# Reading a nanobody interface on a YciI family protein

A tryptophan presents its broad ring from a helix of the target, a YciI family protein from Demequina, and the starting nanobody (VHH) rests its CDR3 loop against it. All structures and binding effects here are model predictions, and experiments might show something different.

Target sequence: MPAFLIAAHHRGDNPFNLAVDKDPVWADLVALDTDLREAGALIFSRGLHGPDATVSMRIASDLTLAEAPGPLQDEEHWLSGMWLLECADMDEALAWGRRAARAHRCDVEVRPFQGPIPGLTEAAHRASGR

Starting nanobody: QVQLQESGGGLVQAGGSLRLSCKASGIIFSDFITTWYRQAPGKERELVALIDTSGRIATVDSVKGRFTISRDNVQNTVYLEMNNLKPEDTAVYYCNALQFHELLRYWGQGTQVTVSS

Computed backbone of the complex, before any changes:
Amino acid sequence: MPAFLIAAHHRGDNPFNLAVDKDPVWADLVALDTDLREAGALIFSRGLHGPDATVSMRIASDLTLAEAPGPLQDEEHWLSGMWLLECADMDEALAWGRRAARAHRCDVEVRPFQGPIPGLTEAAHRASGR
Amino acid sequence: QVQLQESGGGLVQAGGSLRLSCKASGIIFSDFITTWYRQAPGKERELVALIDTSGRIATVDSVKGRFTISRDNVQNTVYLEMNNLKPEDTAVYYCNALQFHELLRYWGQGTQVTVSS
């Protein structure tokens, strides 16, 4: 079963950040989690801290590192969390991606993994108790 | 085990000030969106203010300019500074901590704020 990343990205003006009341977001994400688990598609979901908690390391051609506070890319958009899915194909992953974007009120990227991930389904079933 | 412990409530005259504290154990507040809610007798619980994981804040219009939320990461404590208090601010105030991807949600026990006219 192929695996897909749904990467959540925030920006200062996305509907998630503009809405003060987060209870509707919570309810929609609980519903999404329920549906993902019923479909057997969810491997895990995790949130990440934002740019202020990020340190970047840039590698030079001589293999020296430059370390700096902040992300590698511009701070207007930042990776804020993820869902790791196992589902039939890219069309199914995109359908979940649309659900995730609406539920979280944030931008998402949907990206397939390179090749199969050995043992992933067994580990996910053991963690979910299925 | 996770505990959120509110303090700083009490009886105060209209126009007065209070500072509420919410101290956490078992979690680190900078990992969570922390929200102050309040509930007056016979009314629905309402959001007052929040601080997100990046330290960005939001307040509802009814308390804007009077209430300020802040976080002290060293003491693992979130505050609600309440100024120019009015009788309609009388309520039990609750601290809430929330993470969306992990679906974690924790509540404090509440602290009573009573504003006399």
């Amino acid at each position: 079963m192929p695996a897909f990343l749904i990467a959540a990205h925030h920006r200062g003006d996305n509907p998630f950040n503009l809405a003060v009341d987060k209870d509707p977001v919570w309810a929609d994400l609980v519903a999404l989690d329920t549906d993902l688990r019923e479909a057997g598609a969810l491997i895990f979901s995790r949130g990440l801290h934002g740019p202020d908690a990020t340190v970047s390391m840039r590698i030079a051609s001589d293999l020296t590192l430059a370390e700096a506070p902040g992300p590698l890319q511009d701070e207007e958009h930042w990776l804020s969390g993820m869902w790791l899915l196992e589902c039939a194909d890219m069309d199914e992953a995109l359908a979940w991606g649309r659900r995730a974007a609406r539920a979280h009120r944030c931008d998402v990227e949907v990206r397939p993994f390179q090749g199969p991930i050995p043992g992933l389904t067994e580990a996910a079933h053991r963690a979910s108790g299925r | 085990q996770v505990q959120l412990q509110e303090s700083g409530g009490g009886l105060v005259q209209a126009g007065g000030s209070l500072r509420l504290s919410c101290k956490a154990s078992g979690i680190i507040f900078s990992d969570f969106i922390t929200t102050w809610y309040r509930q007056a007798p016979g009314k629905e619980r309402e959001l007052v203010a929040l601080i997100d994981t990046s330290g960005r804040i939001a307040t509802v219009d009814s308390v804007k300019g009077r209430f300020t939320i802040s976080r002290d990461n060293v003491q693992n404590t979130v505050y609600l500074e309440m100024n120019n208090l009015k009788p309609e601010d009388t309520a039990v105030y609750y601290c809430n901590a929330l993470q969306f991807h992990e679906l974690l949600r924790y509540w404090g026990q509440g602290t009573q704020v009573t504003v006399s006219s």

Residues are numbered sequentially along each chain, without an antibody numbering scheme. That tryptophan is target Trp26, met by binder Leu98, Phe100, Leu103 and Arg105. Nearby, binder His101 and Glu102 lie against the target's strands, around Ser45 to Gly47. Every mutation is in the binder, and each round is compared with the parent, the best design up to that point.

## Round 1

What does p.Leu50Met + p.Asp52Glu do in CDR2?

Predicted affinity is higher, and this becomes the parent. Asp52 has no steady contact, whereas the longer Glu52 forms a salt bridge with target Lys22. Met50 keeps leucine's packing on target Val20 but leaves Lys22, which binder Ile33 now touches. The bridge is a plausible cause, though the mutations are not tested separately.

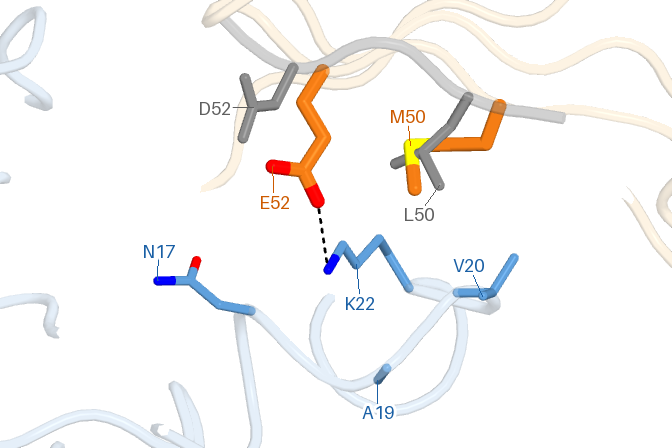
Close-up of p.Leu50Met + p.Asp52Glu near target Val20 and Lys22, with old side chains gray, new ones orange and target residues blue. These views use one predicted model apiece and draw its polar contacts as dashes; only those that persist from model to model count as bonds in the text.

## Round 2

How does p.Phe100Leu + p.Leu104Arg in CDR3 fare?

It is predicted to be strongly deleterious. No reliable binding arrangement emerges. In the parent, Phe100 nestles among target Phe16, Lys22, Val25, Trp26 and Leu29, while Leu104 only grazes Trp26. Leucine may underfill that largely nonpolar pocket, but the added charge could also matter.

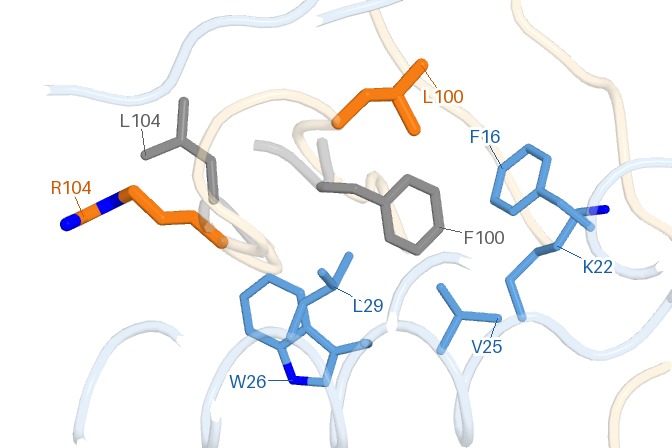
p.Phe100Leu + p.Leu104Arg laid onto the parent's pose, with target Phe16, Trp26 and Leu29.

## Round 3

What follows from p.Met50Leu + p.Phe100Tyr, in CDR2 and CDR3?

Predicted affinity is far lower. The model cannot place this variant with confidence. Leucine restores the starting residue beside target Val20, and tyrosine adds a hydroxyl to the pocket-filling ring. Burying that polar group may be costly, although the pair shares the result.

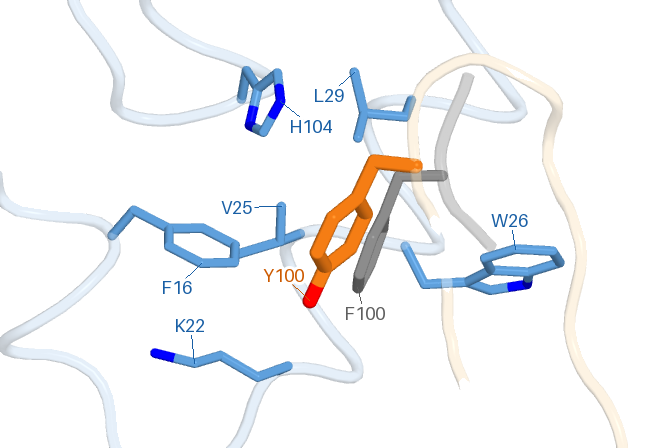
p.Phe100Tyr with target Phe16, Val25, Trp26 and Leu29.

## Round 4

What is the effect of p.His101Tyr in CDR3?

It is predicted to impair binding. His101 hydrogen-bonds to target Ser45, His104 and the Met82 backbone. Tyr101 keeps the His104 bond and its own backbone's bond to Ser45, and reaches target Ala8 and Ser80. However, it loses the side-chain bond to Ser45 and the bond to Met82, suggesting that the longer ring matches these polar partners less well.

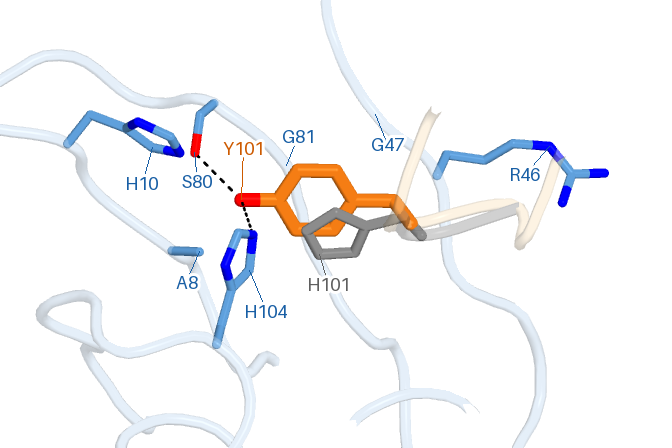
p.His101Tyr with target Ala8, Ser80 and His104.

## Round 5

How does CDR3 respond to p.Leu98Asn + p.Arg105Pro?

The variant is expected to be a much weaker binder. Its position on the target is unresolved. Both original residues lean on target Trp26, and Arg105 also forms a salt bridge with target Asp23. Asparagine offers a poorer nonpolar surface, while proline removes the charge and constrains the backbone. Either could hurt.

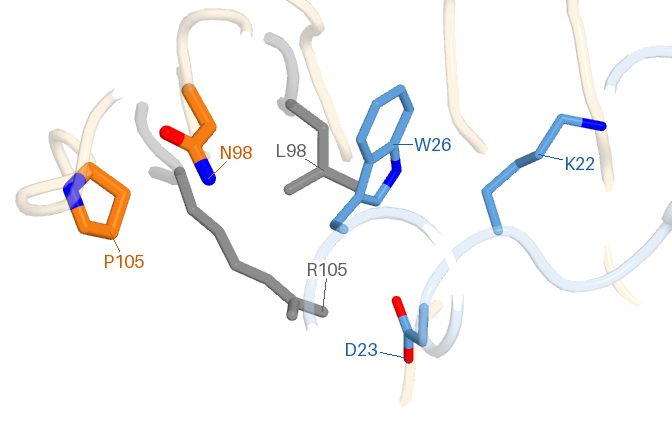
p.Leu98Asn + p.Arg105Pro with target Asp23 and Trp26.

## Round 6

What about p.Arg105Tyr alone?

This is predicted to diminish binding sharply, and no dependable complex is obtained. Tyrosine could in principle stack on target Trp26, but it cannot replace the salt bridge to Asp23. The single mutation suggests that arginine's long, positively charged side chain matters here.

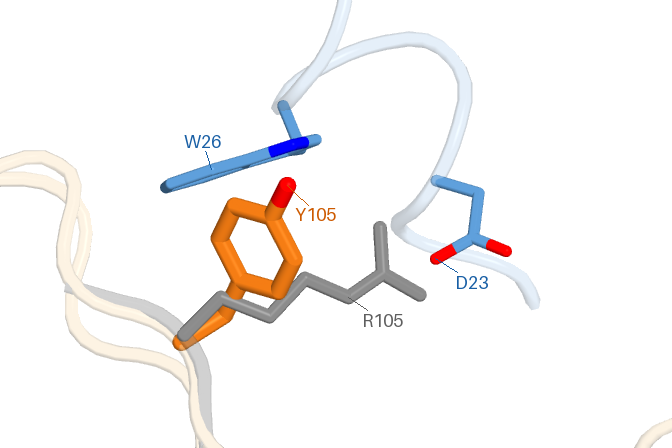
p.Arg105Tyr laid onto the parent's pose, with target Asp23 and Trp26.

## Round 7

How does p.Met50Leu + p.His101Tyr compare with the parent?

Predicted affinity is lower. Leu50 still meets target Val20, but binder Ile33 leaves target Lys22. Tyr101 packs only on target Arg46 and Gly47, with none of histidine's hydrogen bonds. Together with round 4, this points to a poor fit for tyrosine.

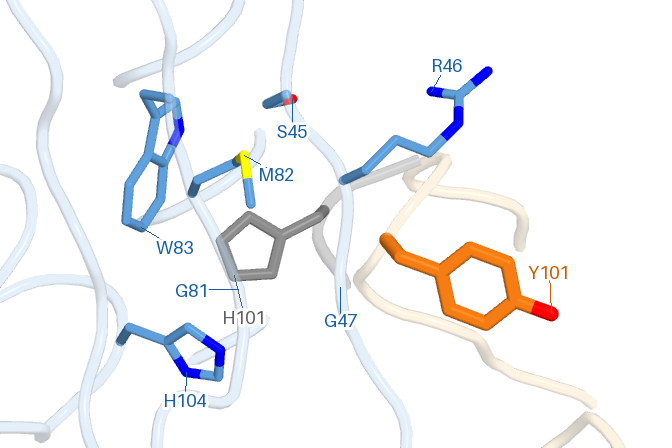
p.His101Tyr with target Ser45, Arg46, Gly47 and His104.

## Round 8

What happens with p.Met50Trp + p.Glu102Thr, in CDR2 and CDR3?

The pair is predicted to impair binding severely. With no trustworthy pose, only the parent's contacts offer clues. Tryptophan may crowd target Val20 where flexible methionine fits. Threonine replaces a glutamate that packs on target Arg46 and hydrogen-bonds to the Gly47 backbone. Their effects cannot be separated.

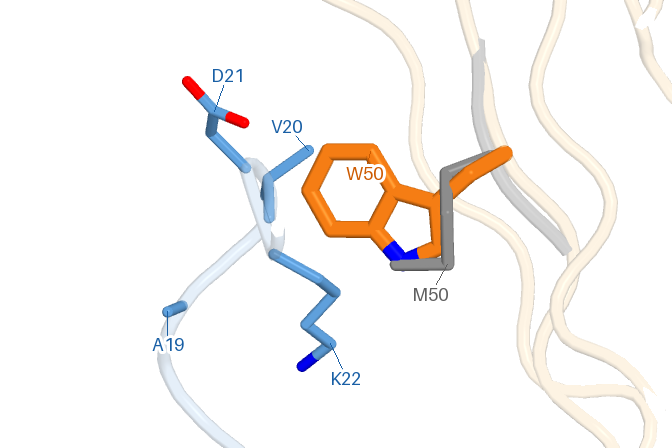
p.Met50Trp laid onto the parent's pose, with target Val20 and Lys22.

## Round 9

What comes of p.Asp31Ser + p.Leu103Tyr, in CDR1 and CDR3?

A weaker binder is expected. Tyr103 keeps leucine's contacts with target Leu29, Val30 and Asp33, adds packing on Trp26 and hydrogen-bonds to Trp83. Ser31, however, loses aspartate's hydrogen bond to target His49 and hardly reaches it. That loss may outweigh the gains, or tyrosine's bulk may carry its own cost.

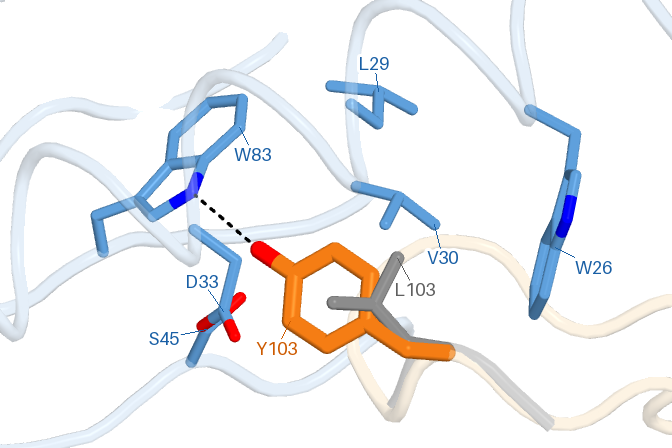
p.Leu103Tyr with target Trp26, Leu29, Val30 and Trp83.

## Round 10

What does p.Glu102Pro do in CDR3?

It is predicted to boost binding and is carried forward. Pro102 gives up glutamate's bond to the target Gly47 backbone and only brushes Ser45 and Arg46. Its neighbour, binder His101, loses packing on target Ser45 and Met82 but gains a backbone-to-backbone hydrogen bond with Gly47. Proline's rigidity probably holds the loop in a shape suited to that strand.

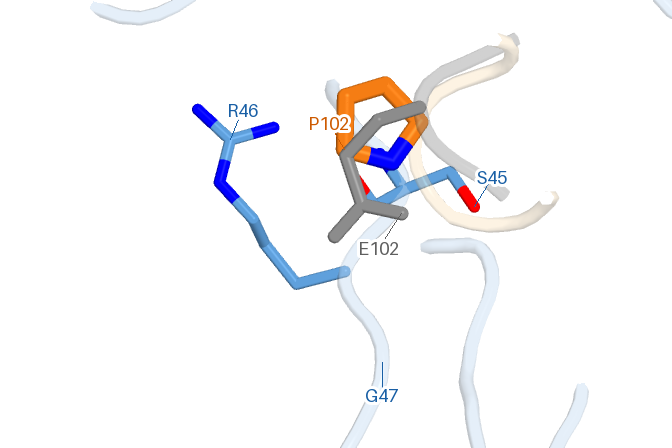
p.Glu102Pro with target Ser45, Arg46 and Gly47.

## Round 11

How does p.His101Gln + p.Leu103Ile fare in the same loop?

The combination is predicted to be beneficial, making it the new parent. Gln101 preserves the hydrogen bonds to target Ser45, His104 and Gly47 and adds one to the Met82 backbone. Its flexible amide can both donate and accept, which seems to suit this recess. Ile103 covers the same target residues as leucine: Trp26, Leu29, Val30 and Asp33. Neither mutation can take sole credit.

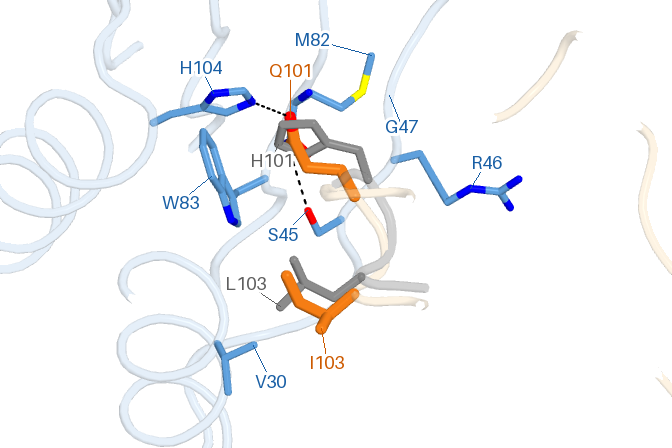
p.His101Gln + p.Leu103Ile with target Val30, Ser45, Met82 and His104.

## Round 12

What is the result of p.Gln99Asn + p.Gln101Phe in CDR3?

Predicted affinity falls steeply. Position 99 only skims target Trp26 with either residue. Phe101 packs in the recess and keeps the backbone bond to target Gly47, but its ring cannot make glutamine's bonds to Ser45, His104 and Met82. Those losses likely contribute, and Asn99 might also disturb the loop.

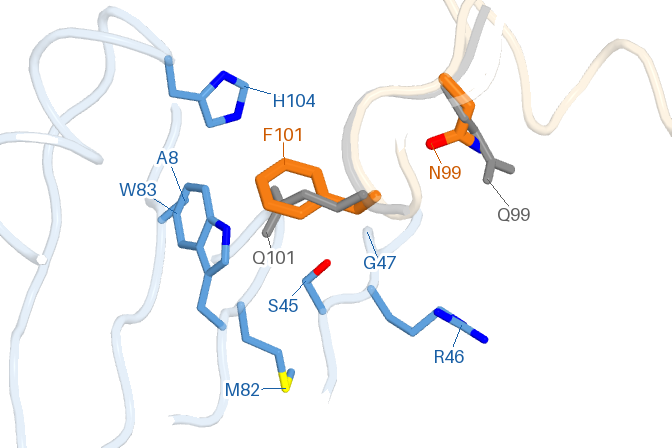
p.Gln99Asn + p.Gln101Phe with target Ser45, Met82, Trp83 and His104.

## Round 13

How does p.Phe100Leu behave on its own?

It is predicted to be deleterious. Leu100 still touches target Val25, Trp26 and Leu29 but misses Phe16 and Lys22. Binder Gln101 also loses packing on target Ser45, and binder Ile103 on target Asp33. The smaller side chain apparently fills the pocket less completely and loosens its neighbours.

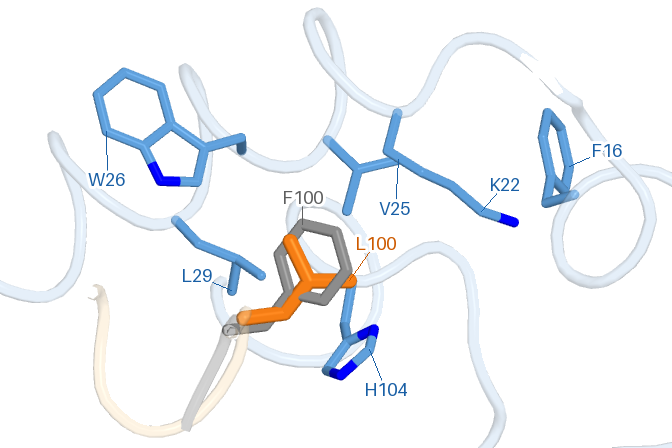
p.Phe100Leu with target Phe16, Lys22, Val25, Trp26 and Leu29.

## Round 14

What does p.Asp31Arg + p.Arg56Asn do in CDR1 and CDR2?

It is predicted to diminish binding greatly. Arg31 loses the hydrogen bond to target His49. Asn56 removes a positive charge close to target Lys22, but also loses arginine's bond to the Asn17 backbone, and binder Phe100 slips off target Phe16. Any relief from repulsion seems too small to repay these losses.

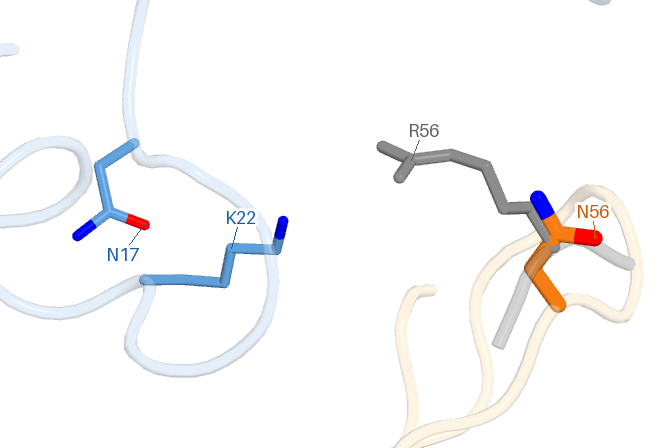
p.Arg56Asn with target Asn17 and Lys22.

## Round 15

How does CDR2 respond to p.Met50Leu + p.Glu52Trp?

A far weaker binder is expected, and the model settles on no convincing placement. Bulky, uncharged tryptophan cannot keep glutamate's salt bridge with target Lys22. That is the likelier problem, since leucine at 50 can still pack on target Val20 in other variants, but it is not isolated.

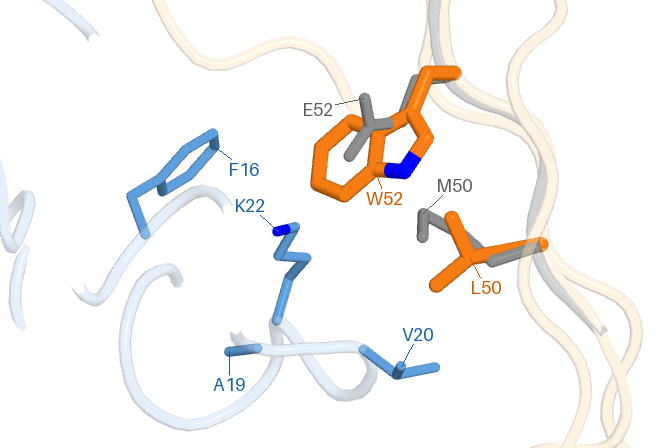
p.Met50Leu + p.Glu52Trp laid onto the parent's pose, with target Val20 and Lys22.

## Round 16

What if CDR3 carries p.Phe100Leu + p.Gln101Phe?

Predicted affinity is lower. Leu100 touches target Phe16, Trp26 and Leu29 but misses Lys22 and Val25, and Phe101 again lacks glutamine's side-chain hydrogen bonds. The decline is milder than in round 12, which the contacts do not explain, so that larger drop cannot simply be assigned to Phe101.

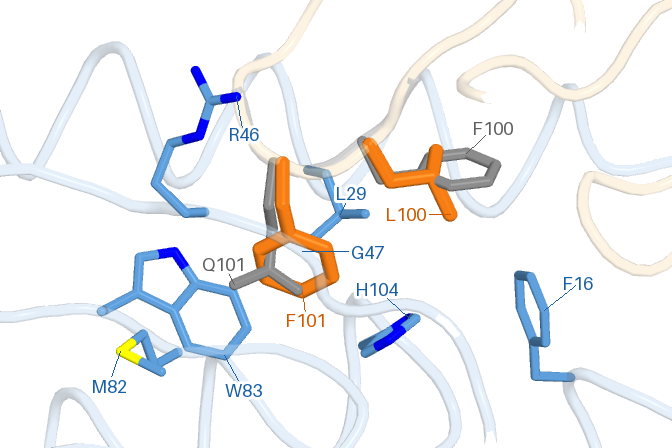
p.Phe100Leu + p.Gln101Phe with target Phe16, Leu29, Trp83 and His104.

## Round 17

What happens when p.Pro102Glu restores the starting residue?

The reversal is predicted to be strongly deleterious. Glu102 gains a salt bridge with target Arg46, yet binder Gln101 loses its backbone bond to target Gly47. Farther away, binder Leu47 leaves target Asp21 and binder Met50 leaves target Val20. As in round 10, loop shape appears to matter more than this side chain's own contacts.

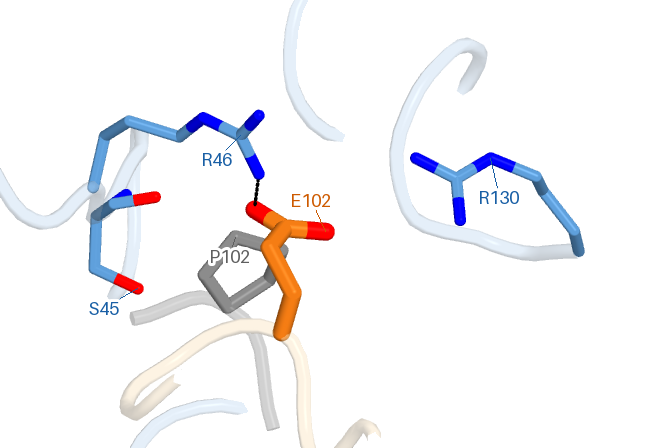
p.Pro102Glu with target Ser45, Arg46 and Arg130.

## Round 18

How does p.Thr53Val + p.Phe100Tyr, in CDR2 and CDR3, compare?

It is predicted to impair binding. Val53 packs on target His49, which threonine scarcely reaches, and binder Arg56 gains packing on target Asn17. Tyr100 stays in the pocket but loses target Lys22, as does binder Ile33. Binder Met50 shifts from target Val20 to Lys22, and binder Leu47 leaves target Asp21. The hydroxyl may unsettle the fit, though Val53 could contribute.

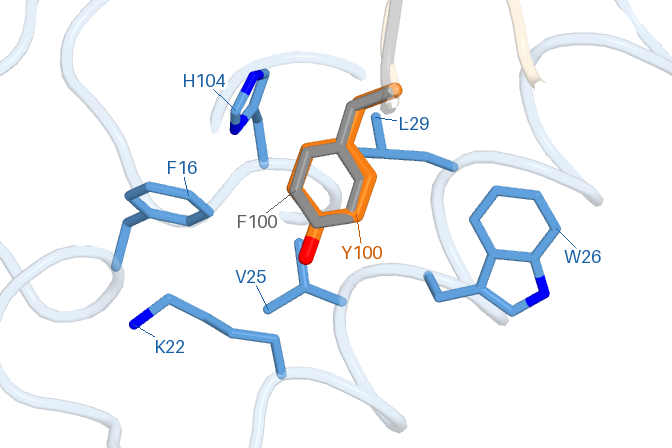
p.Thr53Val + p.Phe100Tyr is shown at position 100, with target Phe16, Lys22, Trp26 and Leu29.

## The resulting design

The best design comes from round 11 and carries p.Leu50Met + p.Asp52Glu + p.His101Gln + p.Glu102Pro + p.Leu103Ile. Its predicted affinity is far higher than that of the start, and its modelled interface is moderately confident.

Final nanobody: QVQLQESGGGLVQAGGSLRLSCKASGIIFSDFITTWYRQAPGKERELVAMIETSGRIATVDSVKGRFTISRDNVQNTVYLEMNNLKPEDTAVYYCNALQFQPILRYWGQGTQVTVSS

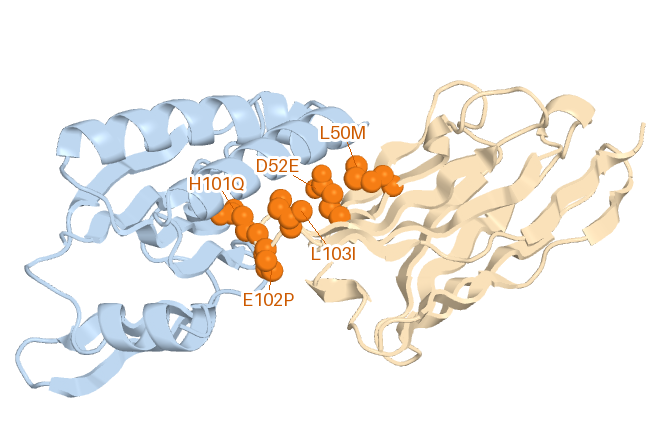
The whole final complex, with the target pale blue, the binder pale orange and side chains that differ from the start as orange spheres.

## What this target wants

The predictions favor a CDR3 that covers the helix around target Trp26 while hydrogen-bonding to the adjacent strands. On the helix side, that means phenylalanine at binder position 100, aliphatic residues at 98 and 103, and arginine at 105 to pair with target Asp23. On the strand side, they favor a modestly sized polar residue at 101, such as glutamine, for target Ser45, His104 and the Met82 backbone. Proline at 102 appears to support the backbone bond to target Gly47.

Around this core, the favored design has binder Glu52 facing target Lys22, Met50 on target Val20, Asp31 bonded to target His49 and Arg56 bonded to the target Asn17 backbone. Evidence for these positions comes only from paired mutations.

The predictions argue against leucine at 100, tyrosine at 101 or 105, and glutamate at 102. Less directly, they disfavor tyrosine at 100, phenylalanine at 101 and tryptophan at 50 or 52. Even a new salt bridge can accompany lower predicted affinity when the surrounding fit suffers.